A minibinder against an XdhC family protein

The surface covered by the binder lay toward the C-terminal end of the target, an XdhC family protein from Burkholderiaceae. It consisted of several β-strands and their adjoining loops. The target sequence used here may represent just one domain of the protein.

Target sequence: MEAWLGDLQQLLAHGESAVLVTVAHTDGSAPREAGTKMLVTRDTARHTIGGGHLEWKAIEIARHLLKDGAHVPHARRLERLALGPSLGQCCGGAVVLAFERLDVGDLGWITSLAKRVAAGAATVRSVSFGPSPGAPLLSEPEPAAARADCLLWETGGVSLMTETIAPYAFPVALFGAGHVGAE

Starting binder sequence: QDFEDLIELLEKALKKVEDPEVKTIFKAAIEFVKEVQKEFEKGTLTPYKYRAYIRIRRVLIPMLIQEAKKEVKKKRKKKSGKSDKDKKDQ

A model of the two together, with the target as the first chain:
């Protein structure tokens, strides 16, 4: 189970709202790769997108979204942040962060995703950032595309983040095979 | 490879979709493929945009087509159920 997914499921099941922050895209040098996630609630932040001023800014944005988006179905935001001395980060890169305000209404797709991960099934999650967003779309990847990744594409005033969430079934299979072979 | 065939497929499938959320994603996918086609023909297509195109072609587009098929099946089930209940009202 992805750590952020389990934490998110628990938060929402207890009636707490959260913002899922995803590194949707990176240009140049960045602290973490695309697909990296952080969870922000009113009082806490879990996991990391690279630390430093980047995380401080992301938490600030996420908490504004928690408050301002309380009455907006699927409140979402994309923010492009230049990485440089003003953010206390190395260098001349940039990131695009995706912010998704989630509440108990999102448990359906989150539970479906958690079940697929537990069953060892890779899943593509597609999230739109436009005028009429709905729940994320969950789909099966092509068999050859079972690696984790995250891509952002933008056209015509609409942005779409697509990511493969891949389970880690490989270590269990190797341990089982190695254990049997050692006997 | 055949951008025109893919665009035509998506445009046909879009006509079958009524859910505004699915429509929005369909339209965005069509526009993206058109952009990729233009940039490919000009020789300006970046590696990042090419990877995104491959993901969309291999994963998102089949999923969108399946969603369009589900909407057609929903309409047929609704008509069948509605027809059973509304035969006198028609």
């Amino acid at each position: 189970m992805e750590a952020w997914l389990g934490d998110l499921q628990q938060l929402l099941a207890h009636g707490e709202s959260a913002v899922l922050v995803t590194v949707a895209h990176t240009d140049g040098s960045a602290p973490r790769e695309a697909g990296t996630k952080m969870l922000v609630t009113r009082d806490t932040a879990r996991h990391t997108i690279g630390g430093g001023h980047l995380e401080w800014k992301a938490i600030e944005i996420a908490r504004h979204l928690l408050k301002d988006g309380a009455h907006v179905p699927h409140a979402r935001r994309l923010e492009r942040l230049a990485l440089g001395p003003s953010l206390g980060q190395c260098c001349g890169g940039a990131v695009v962060l995706a912010f998704e305000r989630l509440d108990v209404g999102d448990l359906g797709w989150i539970t479906s995703l958690a079940k697929r991960v537990a069953a060892g099934a890779a899943t593509v999650r597609s999230v739109s950032f436009g005028p009429s967003p709905g729940a994320p779309l969950l789909s099966e990847p092509e068999p050859a595309a079972a690696r984790a990744d995250c891509l952002l594409w933008e056209t015509g005033g609409v942005s779409l983040m697509t990511e493969t969430i891949a389970p880690y079934a490989f270590p269990v299979a190797l341990f089982g095979a190695g254990h049997v072979g050692a006997e | 490879q055949d951008f025109e065939d893919l665009i035509e497929l998506l445009e046909k499938a879009l006509k079958k979709v009524e859910d505004p959320e699915v429509k929005t994603i369909f339209k965005a996918a069509i526009e993206f493929v058109k952009e990729v086609q233009k940039e490919f023909e000009k020789g300006t297509l970046t590696p990042y945009k090419y990877r995104a195109y491959i993901r969309i072609r291999r994963v998102l587009i089949p999923m969108l087509i399946q969603e369009a098929k589900k909407e057609v099946k929903k309409k047929r089930k609704k008509k069948s159920g509605k027809s059973d209940k509304d035969k006198k009202d028609q």

All structures and changes in binding came from computation, and none was measured. The starting binder, a helical design of 90 residues, could not be placed reliably on the target. A script chose the replacements, and each variant was made from and compared with the baseline, meaning the best design up to that point. Every residue numbered above 100 belongs to the target.

When A52D was applied, contact with the target was predicted to strengthen. The binder now took up a defined position, with the new aspartate in its third helix just brushing target L151. So light a touch did not explain the gain, and the alanine design offered no dependable contacts for comparison. A52D was carried forward as the baseline.

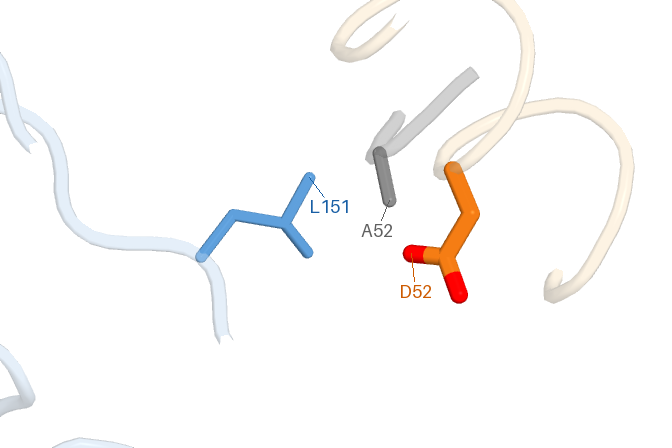
Binder replacement A52D beside target L151, with the old side chain in gray, the new one in orange and the target's residues in blue. Dashes in these pictures mark polar contacts in a single prediction; the text counts only contacts that most of the models share.

For A28V/K70Q, the bottom line was much poorer predicted binding. In the baseline, A28 in the binder's second helix sat against target W153 and V158, while K70 in the third helix only grazed L138. The variant had no dependable placement. A branched valine may have been too large for the space the alanine occupied, but its effect could not be separated from that of removing the lysine's charge.

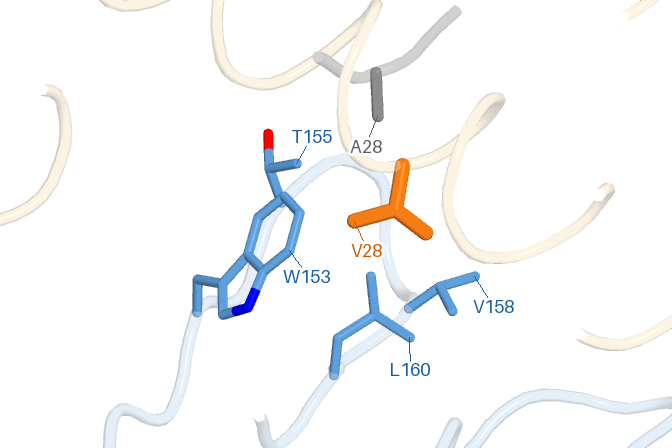
A28V with target W153, T155, V158 and L160.

With I25K/I56L introduced, the computed verdict was severe impairment. Binder I25, in the second helix, had rested on target L160, and I56, in the third, on L151 and W153. After the replacements, the binder could no longer be located reliably. Putting a charged lysine into a nonpolar contact was the more obvious suspect, although leucine also branches differently from isoleucine and could have fitted less well. Neither was tested alone.

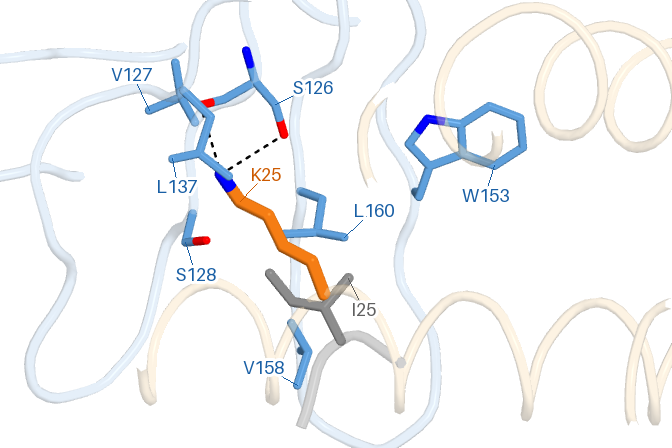
I25K among target residues including S126, L137, W153 and L160.

F32A, when placed in the baseline, shifted predicted binding very unfavorably. The phenylalanine, in the binder's second helix, had lain against target W153, and without it the binding arrangement became uncertain. Alanine keeps only a methyl group of that side chain, so the likely cost was the loss of a broad aromatic surface against the tryptophan.

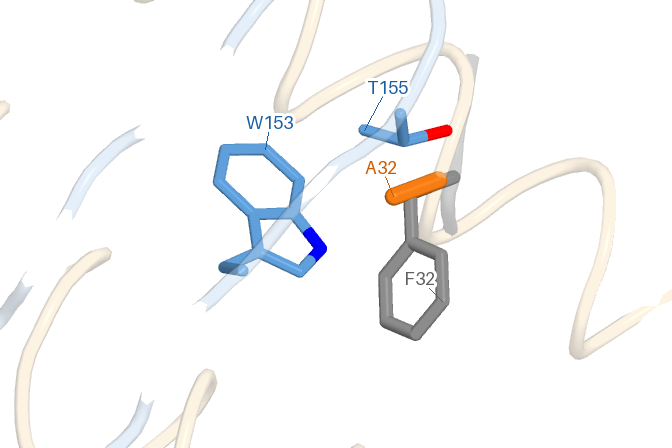
F32A laid onto the earlier design's pose, with target W153 and T155.

L60Y rendered the binder far less sticky toward the target in the model. The leucine, in the third helix, had nestled against target W153 and L160, whereas the tyrosine variant found no well-defined position. Tyrosine is larger and more rigid and ends in a hydroxyl group, which probably suited this nonpolar spot poorly.

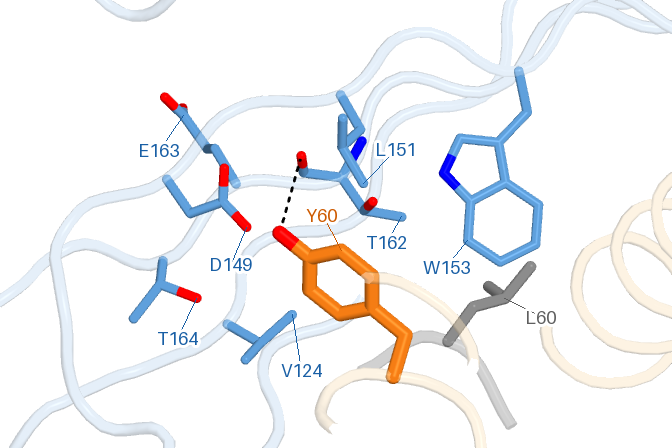
L60Y with nearby target residues including V124, L151, W153 and T162.

The calculation for E21D gave weaker binding. Binder E21, in the second helix, had formed hydrogen bonds with target S128 and the backbone of G134, and had leaned on P133. Aspartate, shorter by one carbon, simply lay against G134. The binder also moved: its I25 traded L160 for L137, A28 traded V158 for L160, E31 met T155, and L60 lost L160. The shorter acid apparently could not reach the old hydrogen-bond partners, though the wider rearrangement may also have contributed.

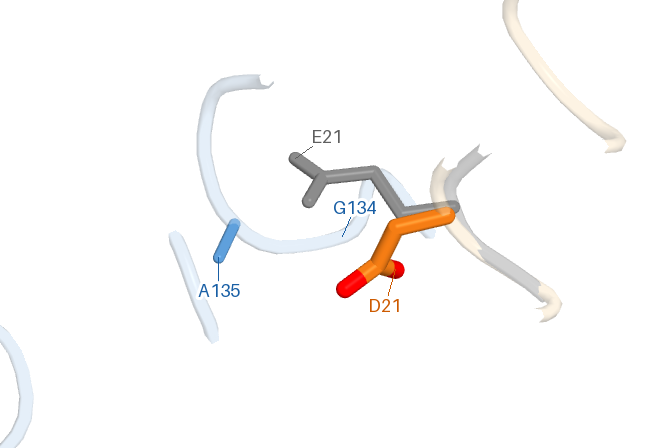
E21D near target G134 and A135, with the old binder laid onto the new pose.

Once A28L/A29R was applied, contact with the target was expected to weaken greatly. These neighbors in the binder's second helix had both been close to target W153, with A28 also against V158 and A29 making only glancing contact. No trustworthy complex emerged for the variant. Both variants that enlarged position 28 had now fared badly, consistent with a tight space there, but each carried a second replacement that could have been responsible.

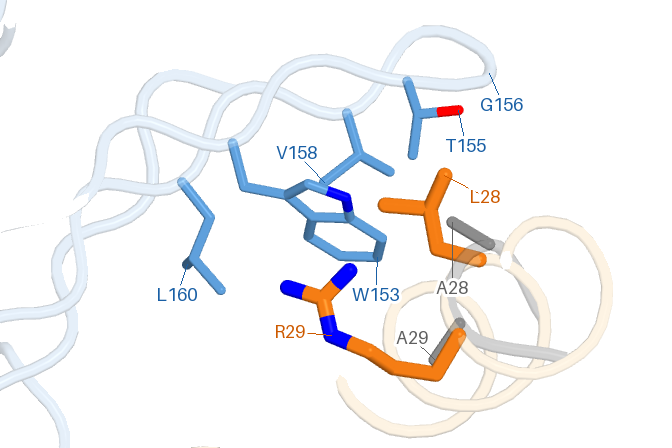
A28L/A29R laid onto the earlier design's pose, with target residues including W153, V158 and L160.

The bottom line on P62H was poorer predicted binding. The proline in the binder's third helix had sat against E142 in a target loop, and the histidine variant's position was unresolved. Proline offers a compact ring and tends to bend a helix, so the replacement may have disturbed either the contact itself or the local shape of the helix.

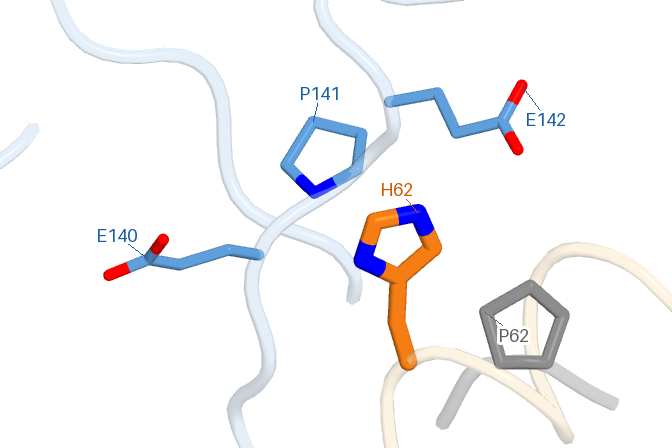
P62H next to target E140, P141 and E142.

When M63V/K70R was introduced, the computed verdict was a large improvement. Both positions lay in the binder's third helix. M63 had stretched across target S126, L137 and S139, while the smaller valine kept only S139. K70 had skimmed L138, and the arginine made no lasting contact. The binder shifted, so that its I25 gained S126 and L137 and its A28 gained L160, while E21 gave up its contacts with S128, P133 and G134.

Since I25 took over surface that the methionine had covered, shortening residue 63 plausibly let the second helix settle more snugly on the strands. No variant separated M63V from K70R, however, so the gain belonged to the pair. Both were kept in the new baseline.

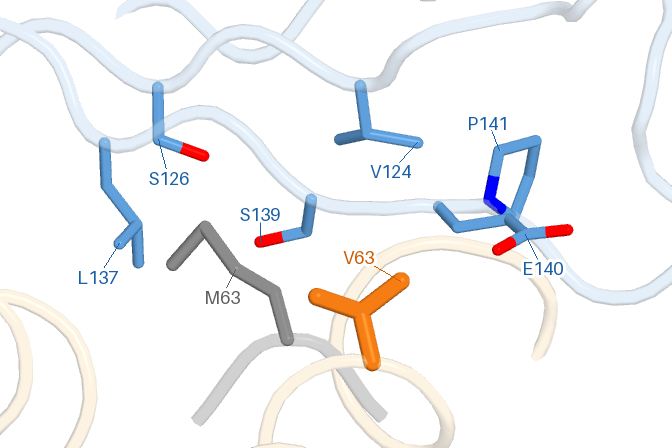
M63V with target residues including V124, S126, L137 and S139.

Placed in this baseline, F32A shifted predicted binding unfavorably. Binder F32 had been lying against target W153 and T155, with a backbone hydrogen bond to T155, and alanine retained only the W153 contact. Elsewhere, A28 lost W153, E31 lost T155, and E35 lost its hydrogen bond to the G156 backbone. New contacts from binder V36 and K49 to W153, and from I25 to L160, evidently did not compensate. The penalty was milder than before, but the ring was favored in both settings.

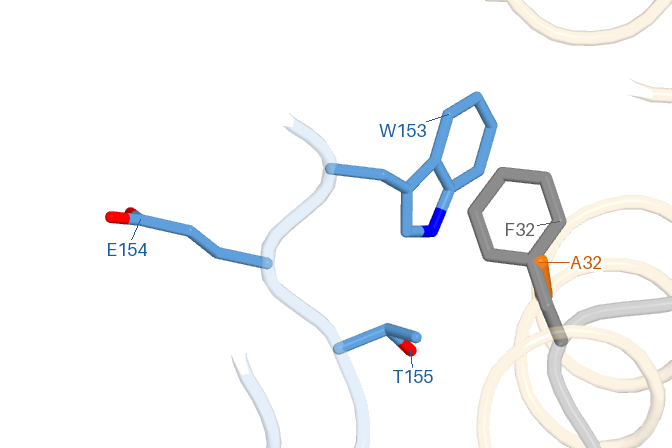
F32A with target W153, E154 and T155.

In the model, E21W/Q66E made the binder much less sticky toward the target. Binder E21 had been hydrogen-bonded to the backbone of target A135. Tryptophan instead spread over G134, A135 and L137, and binder I25 lost S126. In the third helix, Q66 had lightly touched target E142, while the glutamate had no persistent partner. The bulky ring may have crowded I25, or the new negative charge may have been repelled by E142. Either way, broader contact at position 21 did not bring a better result.

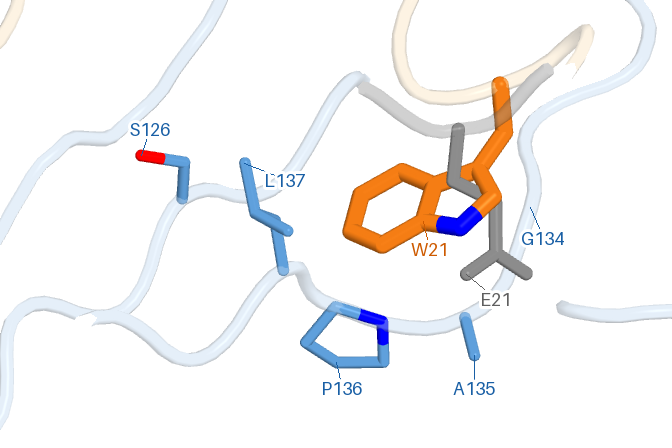
E21W with target residues including S126, G134, A135 and L137.

Much weaker binding was computed for E67F. The glutamate, in the binder's third helix, had only skirted target L138 and S139, yet its replacement left the binder without a reliable placement. Those faint contacts did not account for so large a loss. One possibility was that this edge of the interface suited a flexible polar side chain better than a rigid hydrophobic ring.

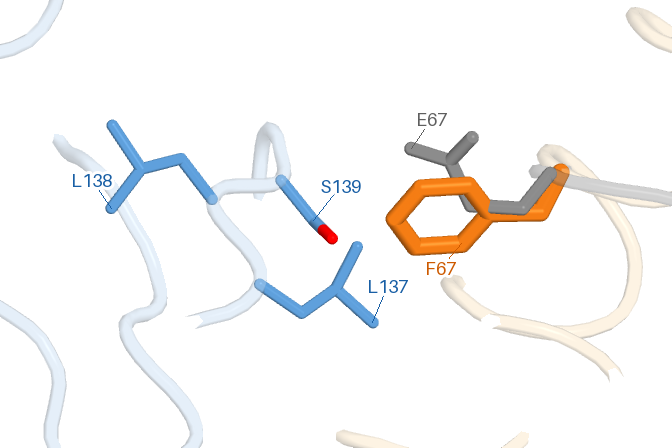
E67F laid onto the earlier design's pose, with target L137, L138 and S139.

With L60N applied, contact with the target was predicted to weaken sharply. In this baseline binder L60 rested on target W153 and T162, and with asparagine the complex became ill-defined. Asparagine resembles leucine in shape, but its amide needs hydrogen-bond partners. Taken with the tyrosine result, this suggested that position 60 needed a side chain both nonpolar and moderate in size.

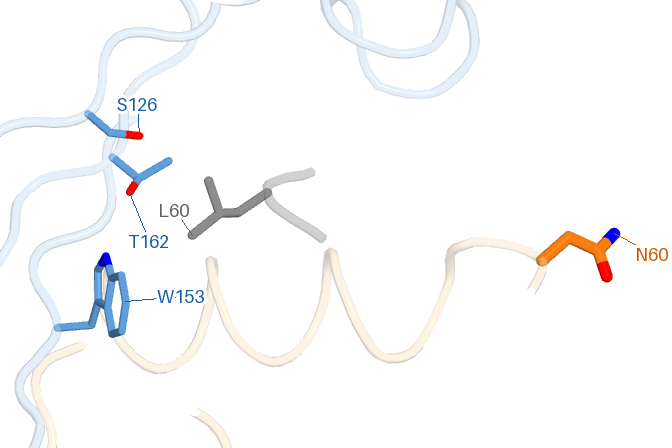
L60N laid onto the earlier design's pose, with target S126, W153 and T162.

For E21N, the bottom line was improved predicted binding. The binder gave up the glutamate's hydrogen bond to the target A135 backbone, and the asparagine lay against G134 instead. The contacts alone did not explain this, since aspartate had also touched G134 and fared worse. A small, uncharged side chain may have sat more comfortably beside this loop than an acid, though the aspartate was tested on an earlier baseline with a different pose. E21N was carried forward.

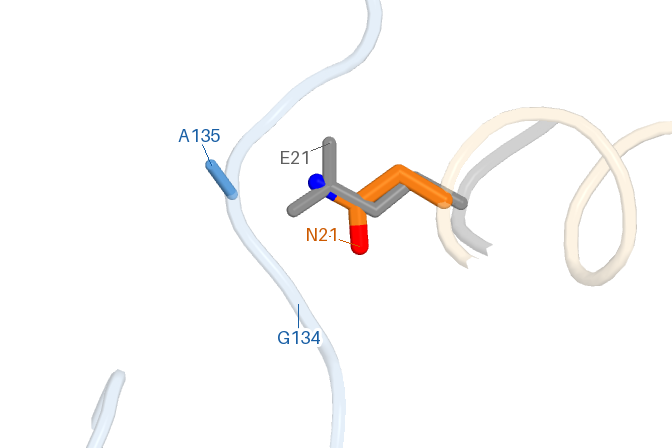
E21N beside target G134 and A135.

On introducing P62G, the computed verdict was marked impairment. Binder P62 had pressed against target E142, whereas glycine came only faintly into contact with E140. The binder moved, and although its V59 gained T162, A28 lost W153 and L60 lost both W153 and T162. Glycine lacks a side chain and loosens a helix. As with histidine, the result suggested that proline's ring or its backbone constraint helped hold the third helix in position.

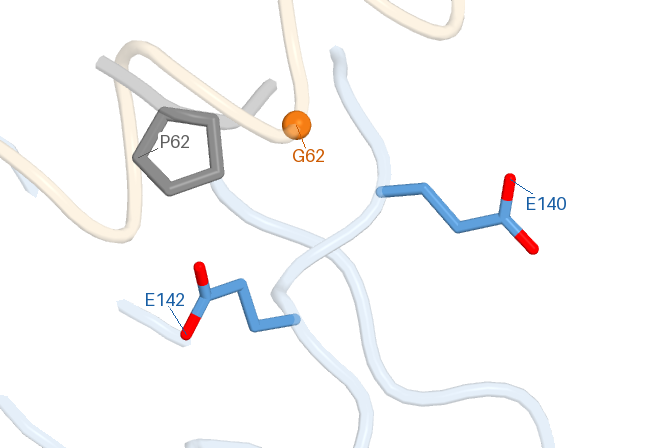
P62G with target E140 and E142.

The best design overall combined E21N, A52D, M63V and K70R. Its predicted binding was far better than that of the starting binder, and its interface was modelled with confidence.

Final binder sequence: QDFEDLIELLEKALKKVEDPNVKTIFKAAIEFVKEVQKEFEKGTLTPYKYRDYIRIRRVLIPVLIQEAKREVKKKRKKKSGKSDKDKKDQ

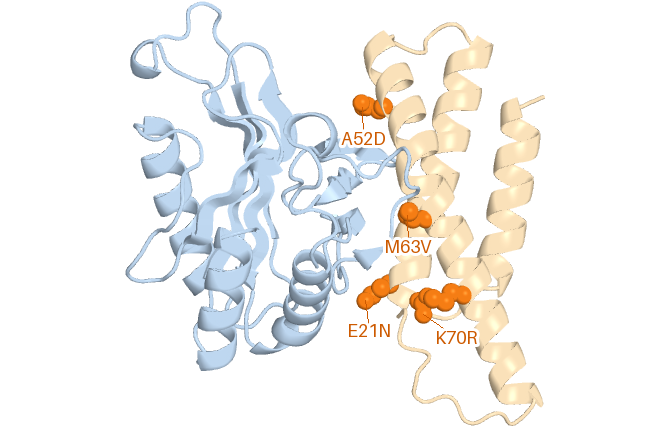
The whole final complex, with the target in pale blue, the binder in pale orange and the side chains that differ from the start as orange spheres.

Overall, the predictions favored a binder whose second and third helices laid a nonpolar face across the target's strands, centered on W153. Binder A28, F32, I56 and L60 surrounded that tryptophan, while I25 covered S126 and L137, and V59 and V63 covered V124. The clearest preferences were for an aromatic ring at 32, a medium-sized aliphatic side chain at 60 and proline at 62, against target E142. Paired replacements gave more tentative support to alanine at 28, isoleucine at 25 and 56, and valine at 63 together with arginine at 70.

Around the rim, the predictions favored polar residues: asparagine at 21 by target G134, aspartate at 52 by L151, and glutamate at 67, hydrogen-bonded to S139. The final model also had a salt bridge from binder R55 to target D149 and hydrogen bonds from binder E35 to T155 and G156, although neither binder position was varied. Binder Q66 bonded to the target E140 backbone. The changes to avoid, on these predictions, were removing the ring at 32, putting polar or bulky groups at 60, replacing the proline at 62 and adding an aromatic ring at 67. Less certainly, they also included charge at 25, extra bulk at 21, 28 or 29, and an acid at 66.